Mutations in a minibinder against the acid stress chaperone HdeA

The target was the acid stress chaperone HdeA from Chitinibacteraceae. Its site was a mostly helical surface that combined aromatic and aliphatic side chains with several acidic ones.

Target sequence: MPRSALISALLLASLSLSLNARAETDPWANYDKVLKTLPKDAAATLDRGVSCNHFSGEINGDNSAADKQTFREMKKLKCGTVDQDIASVKNKYKNNKAVVNAIQVYYEN

Starting sequence of the 67-residue minibinder: QPPSTRMTRAQRRLFRRLARALLALADRPGSEAYQRALRQFVALSREHPARGARQYVYLRRQIRARQ

Folding the sequences together gives this model.
Amino acid sequence: MPRSALISALLLASLSLSLNARAETDPWANYDKVLKTLPKDAAATLDRGVSCNHFSGEINGDNSAADKQTFREMKKLKCGTVDQDIASVKNKYKNNKAVVNAIQVYYEN
Amino acid sequence: QPPSTRMTRAQRRLFRRLARALLALADRPGSEAYQRALRQFVALSREHPARGARQYVYLRRQIRARQ
């Protein structure tokens, strides 16, 4: 086996360990950990809502190419209905404190 | 009902700059520069979790697009 293949394998293993370590120890990944505690449909709807809120904050209001791209991303996420979908999830899971708290903390603020 | 503390415009710019720095350094998470940016991002995210999450989902999306 050529030595360059062994060096490449060691570099790939190092990158994999760095990515795993970053994911496990990264405090900003706490949001992903919260999503994992939620029912799958609630987590997906919350994540879509937070993404819609990000793109909404990116709109400059000048109808530029950048604004048009942001609107395209928001259309893909179906941001026009996301408030309704969040409300439906809150009602479906009204007795699940983890769902209600996550929506309050990450979407409604 | 909302908390009385609001992010200033300067804090919002800092948050975006920190997210961009973390993206630029994503392949070197052990570096001092990455760790400094991460500590500031985390501190802002503890104070403003919704805005932290908005910046985080963008950062996560950009990192996944690179892979």
């Amino acid at each position: 086996m050529p030595r360059s293949a062994l060096i490449s394998a060691l570099l790939l293993a190092s990158l994999s360990l760095s990515l795993n370590a970053r994911a496990e120890t990264d405090p900003w990944a706490n949001y992903d950990k919260v999503l994992k505690t939620l029912p799958k449909d609630a987590a997906a709807t919350l994540d879509r809502g937070v993404s819609c809120n990000h793109f909404s904050g990116e709109i400059n209001g000048d109808n530029s190419a950048a604004d048009k791209q942001t609107f395209r991303e928001m259309k893909k996420l179906k941001c026009g209905t996301v408030d309704q979908d969040i409300a439906s999830v809150k009602n479906k899971y009204k007795n699940n404190k983890a769902v209600v708290n996550a929506i309050q903390v990450y979407y409604e603020n | 009902q909302p908390p009385s503390t609001r992010m200033t415009r300067a804090q919002r710019r800092l948050f975006r700059r920190l997210a961009r720095a973390l993206l630029a350094l994503a392949d070197r998470p052990g570096s001092e520069a990455y760790q400094r940016a991460l500590r500031q991002f985390v501190a802002l995210s503890r104070e403003h979790p919704a805005r932290g999450a908005r910046q985080y989902v963008y950062l996560r999306r950009q990192i996944r697009a690179r892979q």

All structures and outcomes below were computed, and none has been verified by measurement. At the start, binder helix 2 lay against target P27 and W28, while helix 3 ran across target Y31, V50, H54 and Y106 and reached the acidic D32, D47 and E73. Each trial mutated the working design, meaning the best binder so far, and was compared with it.

Trial 1 made R60K in helix 3, where the arginine formed salt bridges with target D32 and D47. The variant was predicted to bind much worse. Lysine kept only the bridge to D32, and binder R61 lost its bridge to target E73. Positive charge alone was apparently insufficient, perhaps because spanning both carboxylates takes arginine's longer reach and broad guanidinium group.

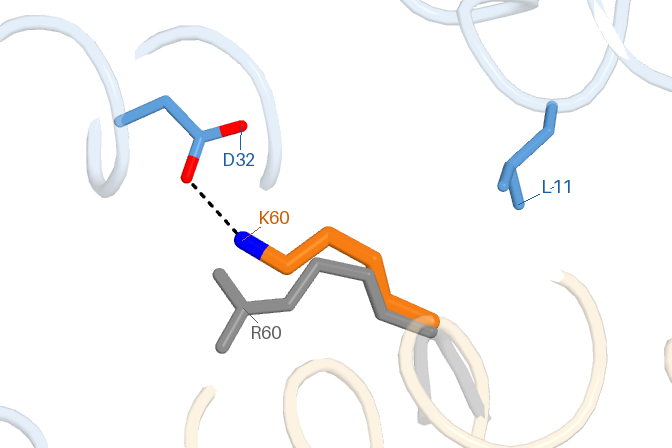
R60K near target L11 and D32, with the old binder laid onto the new pose, the old side chain gray, the new one orange and target residues blue. The close-ups each come from a single predicted structure, whose polar contacts are dashed; the description keeps to bonds found in a majority of the models.

Trial 2 introduced A53W at a helix 3 alanine that rested against target Y31 and Y106. Predicted affinity was much lower, and the binder could not be placed reliably. There was probably no room for an indole where the methyl group had met the two tyrosines.

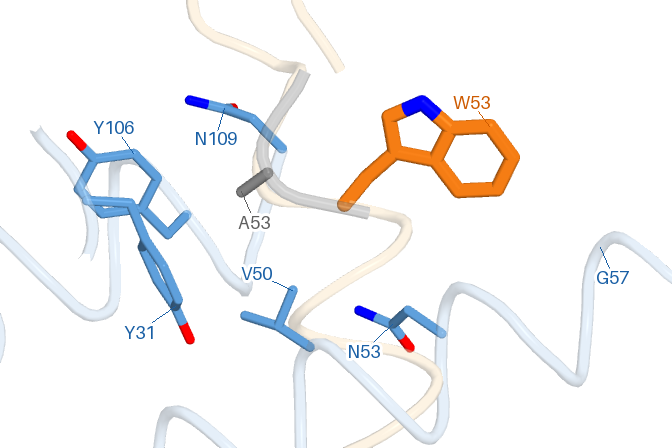
A53W overlaid on the earlier pose, near target Y31, V50 and Y106.

In trial 3, R54E replaced a helix 3 arginine that touched target N53 and H54 and hydrogen bonded to the backbone of target N109. The variant was predicted to bind better and became the working design. Glutamate preserved the packing and a backbone hydrogen bond with H54, while binder R51 took over the bond to N109. The negative charge may have eased repulsion within this arginine-rich helix and helped position R51.

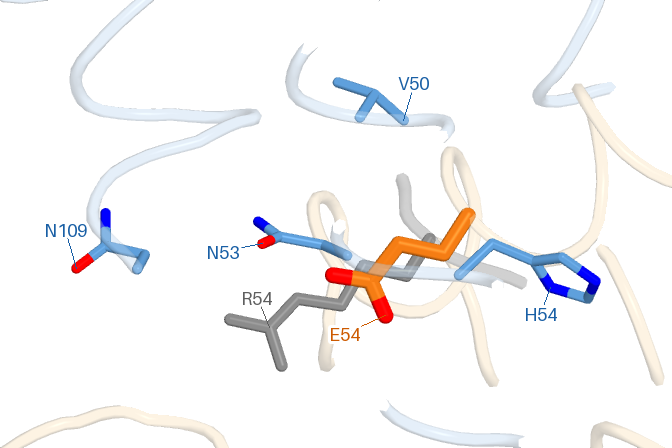
R54E with target V50, N53, H54 and N109.

Trial 4 combined R16I and A50S. Binder R16, in helix 1, formed a salt bridge with target E58, and binder A50, in helix 3, lay against target Y106. The pair was predicted to bind worse. Isoleucine only grazed target G57 and E58, while serine hydrogen bonded with the backbone at target V105 and N109. The binder shifted, gaining hydrogen bonds through its R12 and Q55 but losing the R51 bond and some packing on target P27 and W28. The new bonds seemingly did not repay these losses.

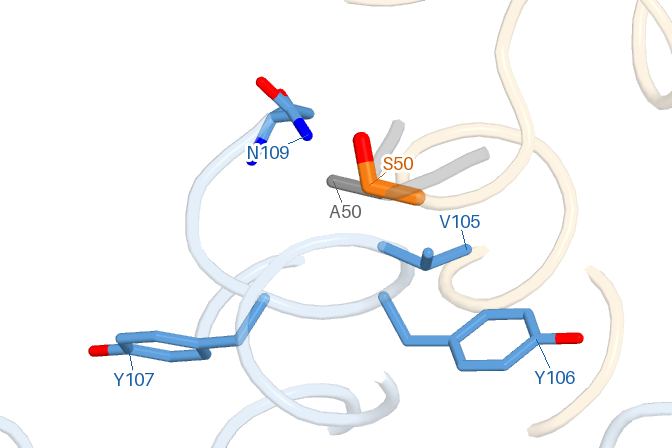
A50S with target V105, Y106, Y107 and N109.

Trial 5 tested R61F in helix 3, where the arginine leaned on target F55 and paired with target E73. Predicted affinity was far lower, with no dependable model of the complex. Phenylalanine could in principle pack against F55 but cannot form a salt bridge, which suggests that the charge pairing mattered.

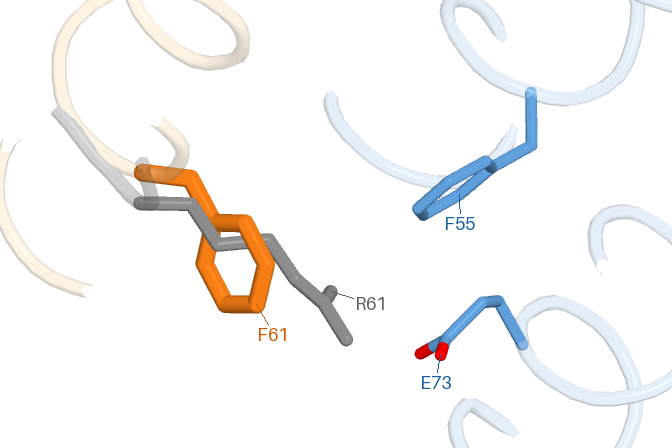
R61F overlaid on the earlier pose, beside target F55 and E73.

Trial 6 paired A53Y with Y56V in helix 3. The alanine contacted target Y31 and Y106, and the tyrosine lay across target W28, Y31 and D32, hydrogen bonding to the aspartate. This variant was predicted to bind much worse, and its placement was uncertain. Crowding at binder position 53, the loss of a broad aromatic contact at 56, or both could have been responsible.

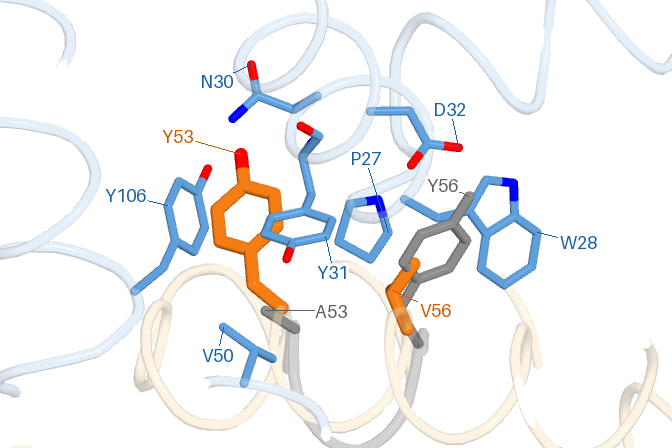
A53Y and Y56V overlaid on the earlier pose, near target W28, Y31, D32 and Y106.

Trial 7 made A50L and Q55E, changing the alanine next to target Y106 and a helix 3 glutamine that only brushed target H54 and E58. Predicted affinity was much lower. Leucine reached target Y106, Y107 and N109, but the binder moved, its L22 left target W28, and its R51 and E54 lost their hydrogen bonds. The larger side chain may have displaced the helix, although the added charge was not tested separately.

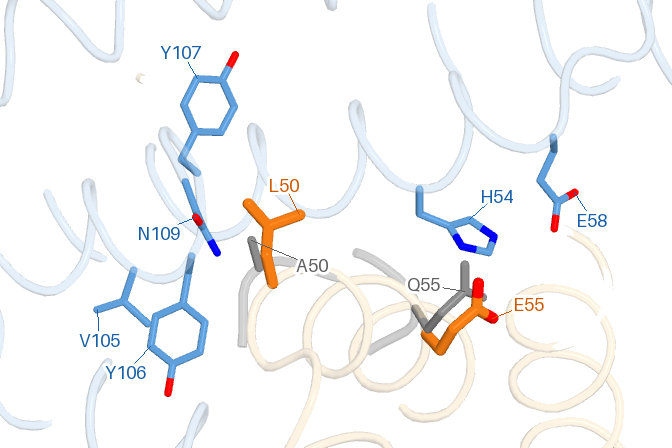
A50L and Q55E with target H54, E58, Y106, Y107 and N109.

In trial 8, V42Q changed a helix 2 valine touching target T25 and P27, and E54S changed the glutamate against target N53 and H54. The variant was predicted to bind worse. Glutamine contacted target D26 instead, serine retained only H54, and binder R51 no longer bonded to target N109. Reduced packing at either position could have contributed.

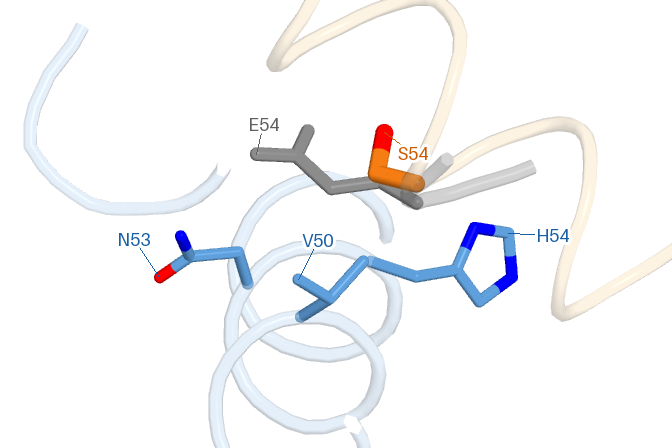
E54S with target V50, N53 and H54.

Trial 9 introduced Y34D at a helix 2 tyrosine in only glancing contact with target W28. Predicted affinity was far lower, and no reliable binding arrangement emerged. So slight a contact does not explain the result. The tyrosine may have supported the binder's own fold, or a carboxylate may have been poorly tolerated near the nonpolar patch.

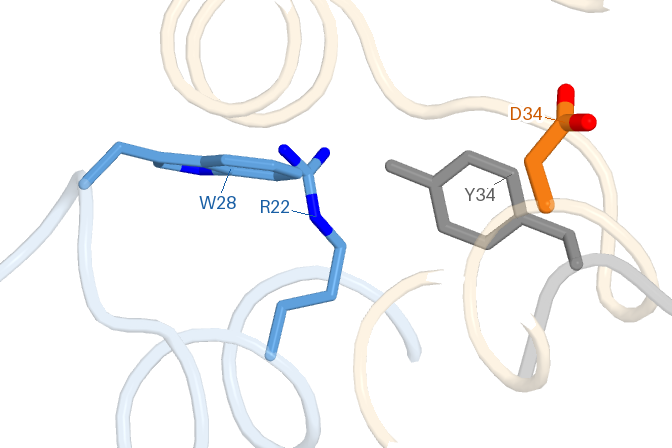
Y34D overlaid on the earlier pose, near target R22 and W28.

Trial 10 combined V42L, at the valine against target T25 and P27, with R60E, at the arginine bridging target D32 and D47. The variant was predicted to bind much worse and could not be positioned with confidence. A glutamate facing two aspartates would probably be repelled, though the leucine's share of the effect remained unknown.

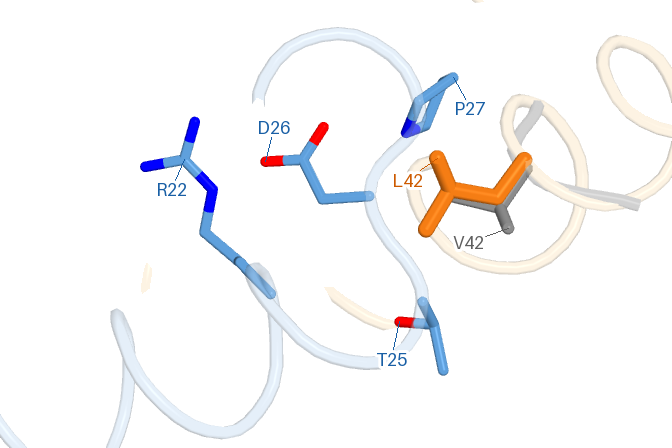
V42L overlaid on the earlier pose, near target T25, D26 and P27.

Trial 11 made V42Q and R60Y, again replacing the valine on target T25 and P27 and the arginine between the target aspartates. Predicted affinity was much lower, and the complex was poorly defined. Tyrosine cannot supply either salt bridge, a plausible cause given trial 1, but the two mutations were not separated.

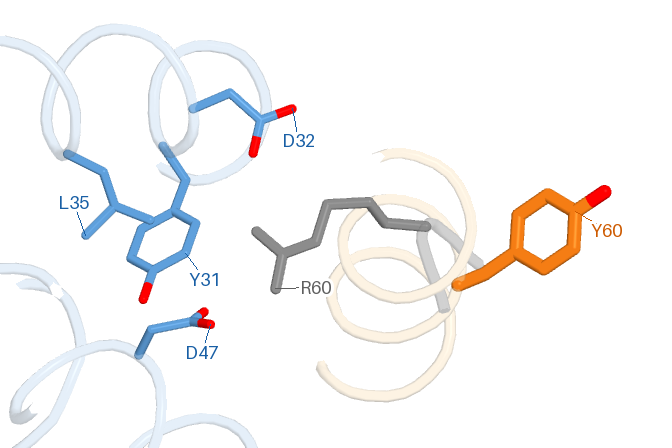
R60Y with target Y31, D32, L35 and D47.

Trial 12 tested A50S alone, at the alanine beside target Y106. It was predicted to bind much worse. Serine again bonded with the backbone at target V105 and N109, and the binder again shifted, so that its L22 and L38 left target W28 while its I63 moved onto that ring. Even an added hydroxyl thus appeared enough to disturb distant packing. The milder loss in trial 4 suggested that R16I had partly offset this effect.

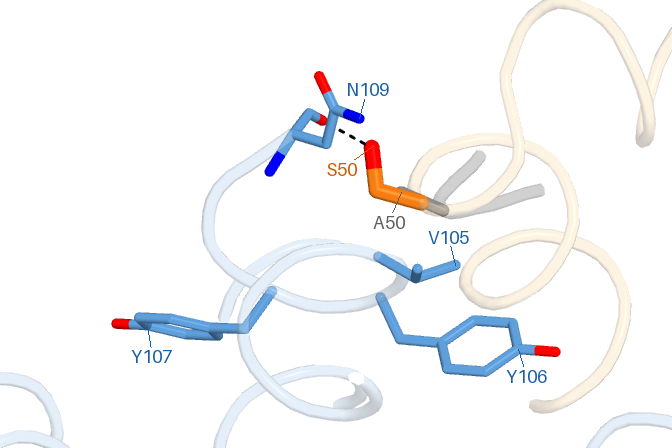
A50S beside target V105, Y106, Y107 and N109.

Trial 13 joined P3H, at a loop proline with no persistent target contact, to E54Y, at the glutamate on target N53 and H54. Predicted affinity was lower. Histidine made no lasting contact either, while tyrosine added packing on target V50 and a hydrogen bond to N53. Binder R51, however, lost its bond to target N109, as in trial 8. That bond may have depended on the glutamate, although an effect of P3H could not be excluded.

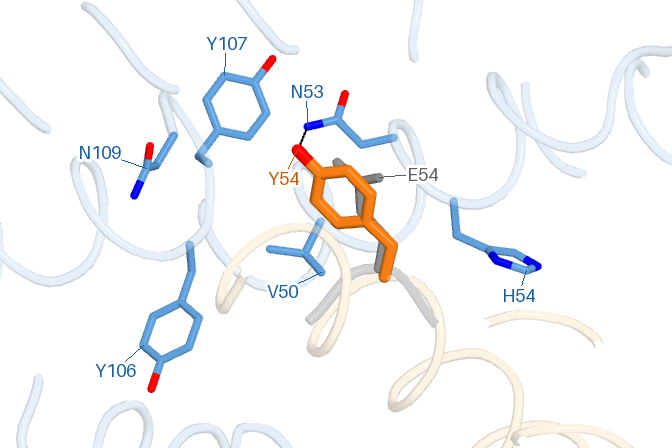
E54Y with target V50, N53, H54 and N109.

Trial 14 made F15L, at a helix 1 residue without regular target contact, and L59I, at a helix 3 leucine touching target W28. The variant was predicted to bind better, and both mutations joined R54E in the working design. Isoleucine still touched W28, and binder L15 stayed off the interface, so the contacts did not explain the gain. Either mutation might have subtly improved how the binder's helices fitted together.

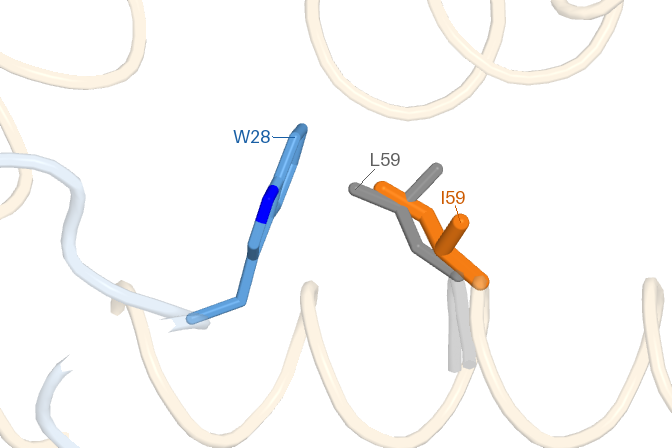
L59I beside target W28.

Trial 15 introduced S45H at a helix 2 serine that did not consistently touch the target. Predicted affinity was lower. Histidine likewise formed no stable contact, and the interface offered no clear reason for the decline.

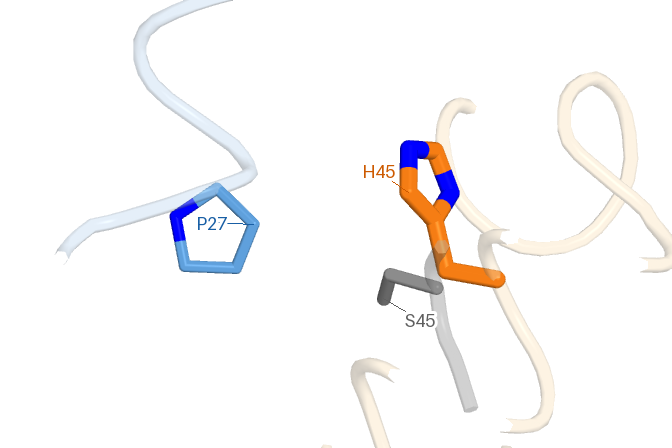
S45H near target P27.

In trial 16, A50W replaced the alanine that now sat against both target Y106 and N109. The variant was predicted to bind far worse and had no well-defined position on the target. Together with the serine and leucine variants, this suggested a close fit that tolerated neither added bulk nor added polarity.

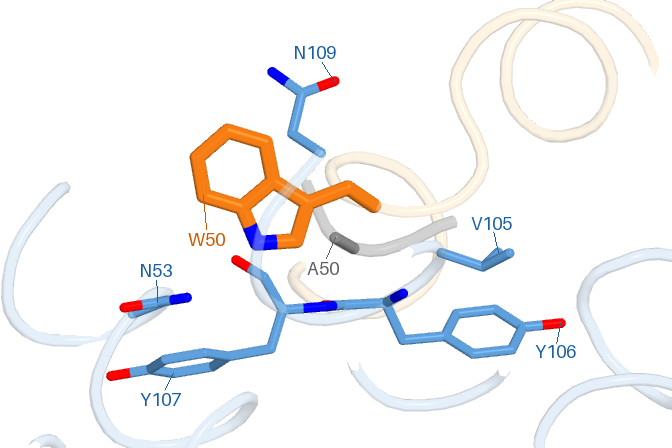
A50W overlaid on the earlier pose, near target V105, Y106 and N109.

Trial 17 combined A53L, at the alanine on target Y31 and Y106, with E54T, at the glutamate on target N53 and H54. Predicted affinity was much lower. Leucine additionally reached target P27, W28 and V50, while threonine lacked the backbone hydrogen bond with H54. The binder moved into contact with target I7 and L11, its V42 left P27, and its P49 left target V105 and Y106. Leucine may have wedged the helix out of place, though threonine, which is less suited to helices, could also have contributed.

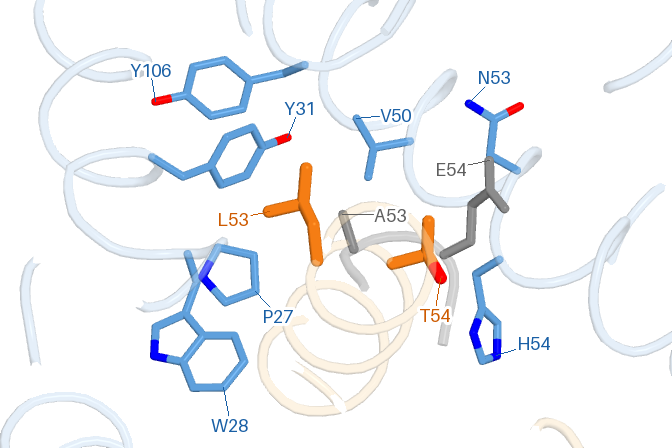
A53L and E54T with target W28, Y31, V50, H54 and Y106.

Trial 18 made R60D alone, at the arginine paired with target D32 and D47. The variant was predicted to bind much worse, and no trustworthy pose was found. Aspartate probably exchanged both attractions for repulsion, consistent with the other substitutions at this position.

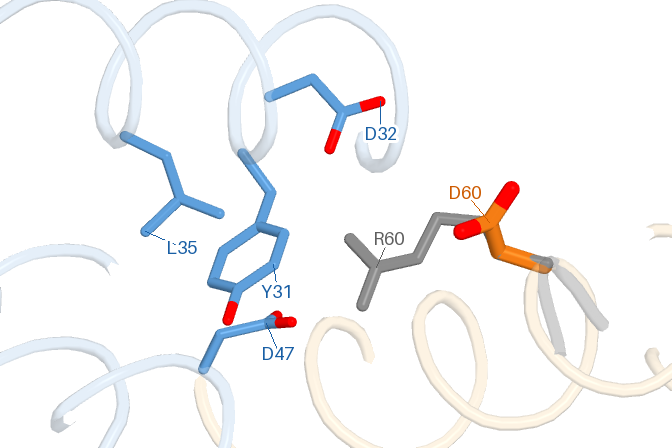
R60D overlaid on the earlier pose, near target Y31, D32, L35 and D47.

Trial 19 paired R16K, at the arginine that lay against and formed a salt bridge with target E58, with V57L, at a helix 3 valine nestled among target Y31, V50 and S51. Predicted affinity was lower. Lysine kept the bridge and gained a hydrogen bond to the backbone of target G57 but lost the packing on E58, while leucine kept the valine's partners. The lost packing or a more crowded fit for leucine might account for the decline, but the contacts did not settle it.

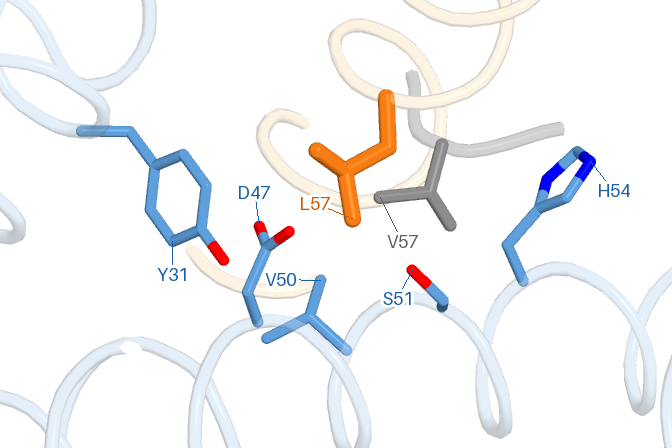
V57L with target Y31, V50, S51 and H54.

The best design overall came from trial 14 and carried F15L, R54E and L59I. It was predicted to bind much better than the starting design, and its interface was modelled with confidence.

Final sequence: QPPSTRMTRAQRRLLRRLARALLALADRPGSEAYQRALRQFVALSREHPARGAEQYVYIRRQIRARQ

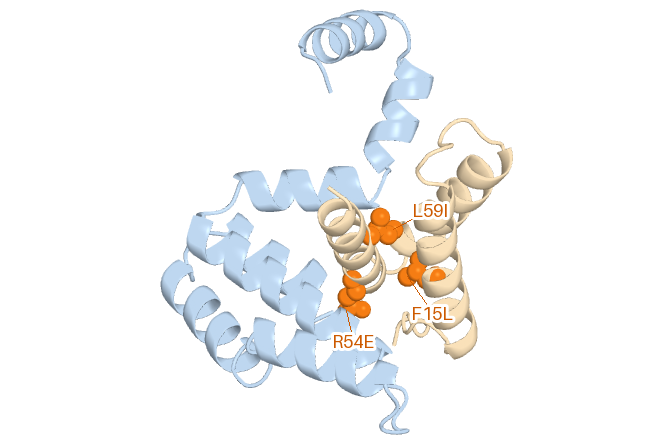
The whole final complex, with the target pale blue, the binder pale orange and side chains that differ from the start as orange spheres.

The predictions favored a binder whose helix 3 lay close against the target, with alanine at position 50 facing target Y106 and N109 and at 53 facing target Y31 and Y106. Along that helix, binder Y56 covered target W28, Y31 and D32, and a compact valine at 57 met target Y31, V50 and S51, although neither was mutated alone. Nonpolar binder residues L22, L38 and I59 surrounded target W28, and binder F41 and V42 covered target P27. The target's acidic residues were best matched by arginine, most clearly at binder position 60 for D32 and D47 and at 61 for E73, with binder R16 and R20 also pairing with target E58. Glutamate was preferred at binder position 54, and binder L15 and I59 were favored as a pair.

The predictions argued against larger or more polar residues at binder position 50, bulk at 53, and replacement of the binder's R60 or R61, even with lysine in the case of R60. They also disfavored aspartate at binder position 34 and histidine at 45, despite little direct contact there. Extra local contacts did not raise predicted affinity when they came with a shift of the binder across the site.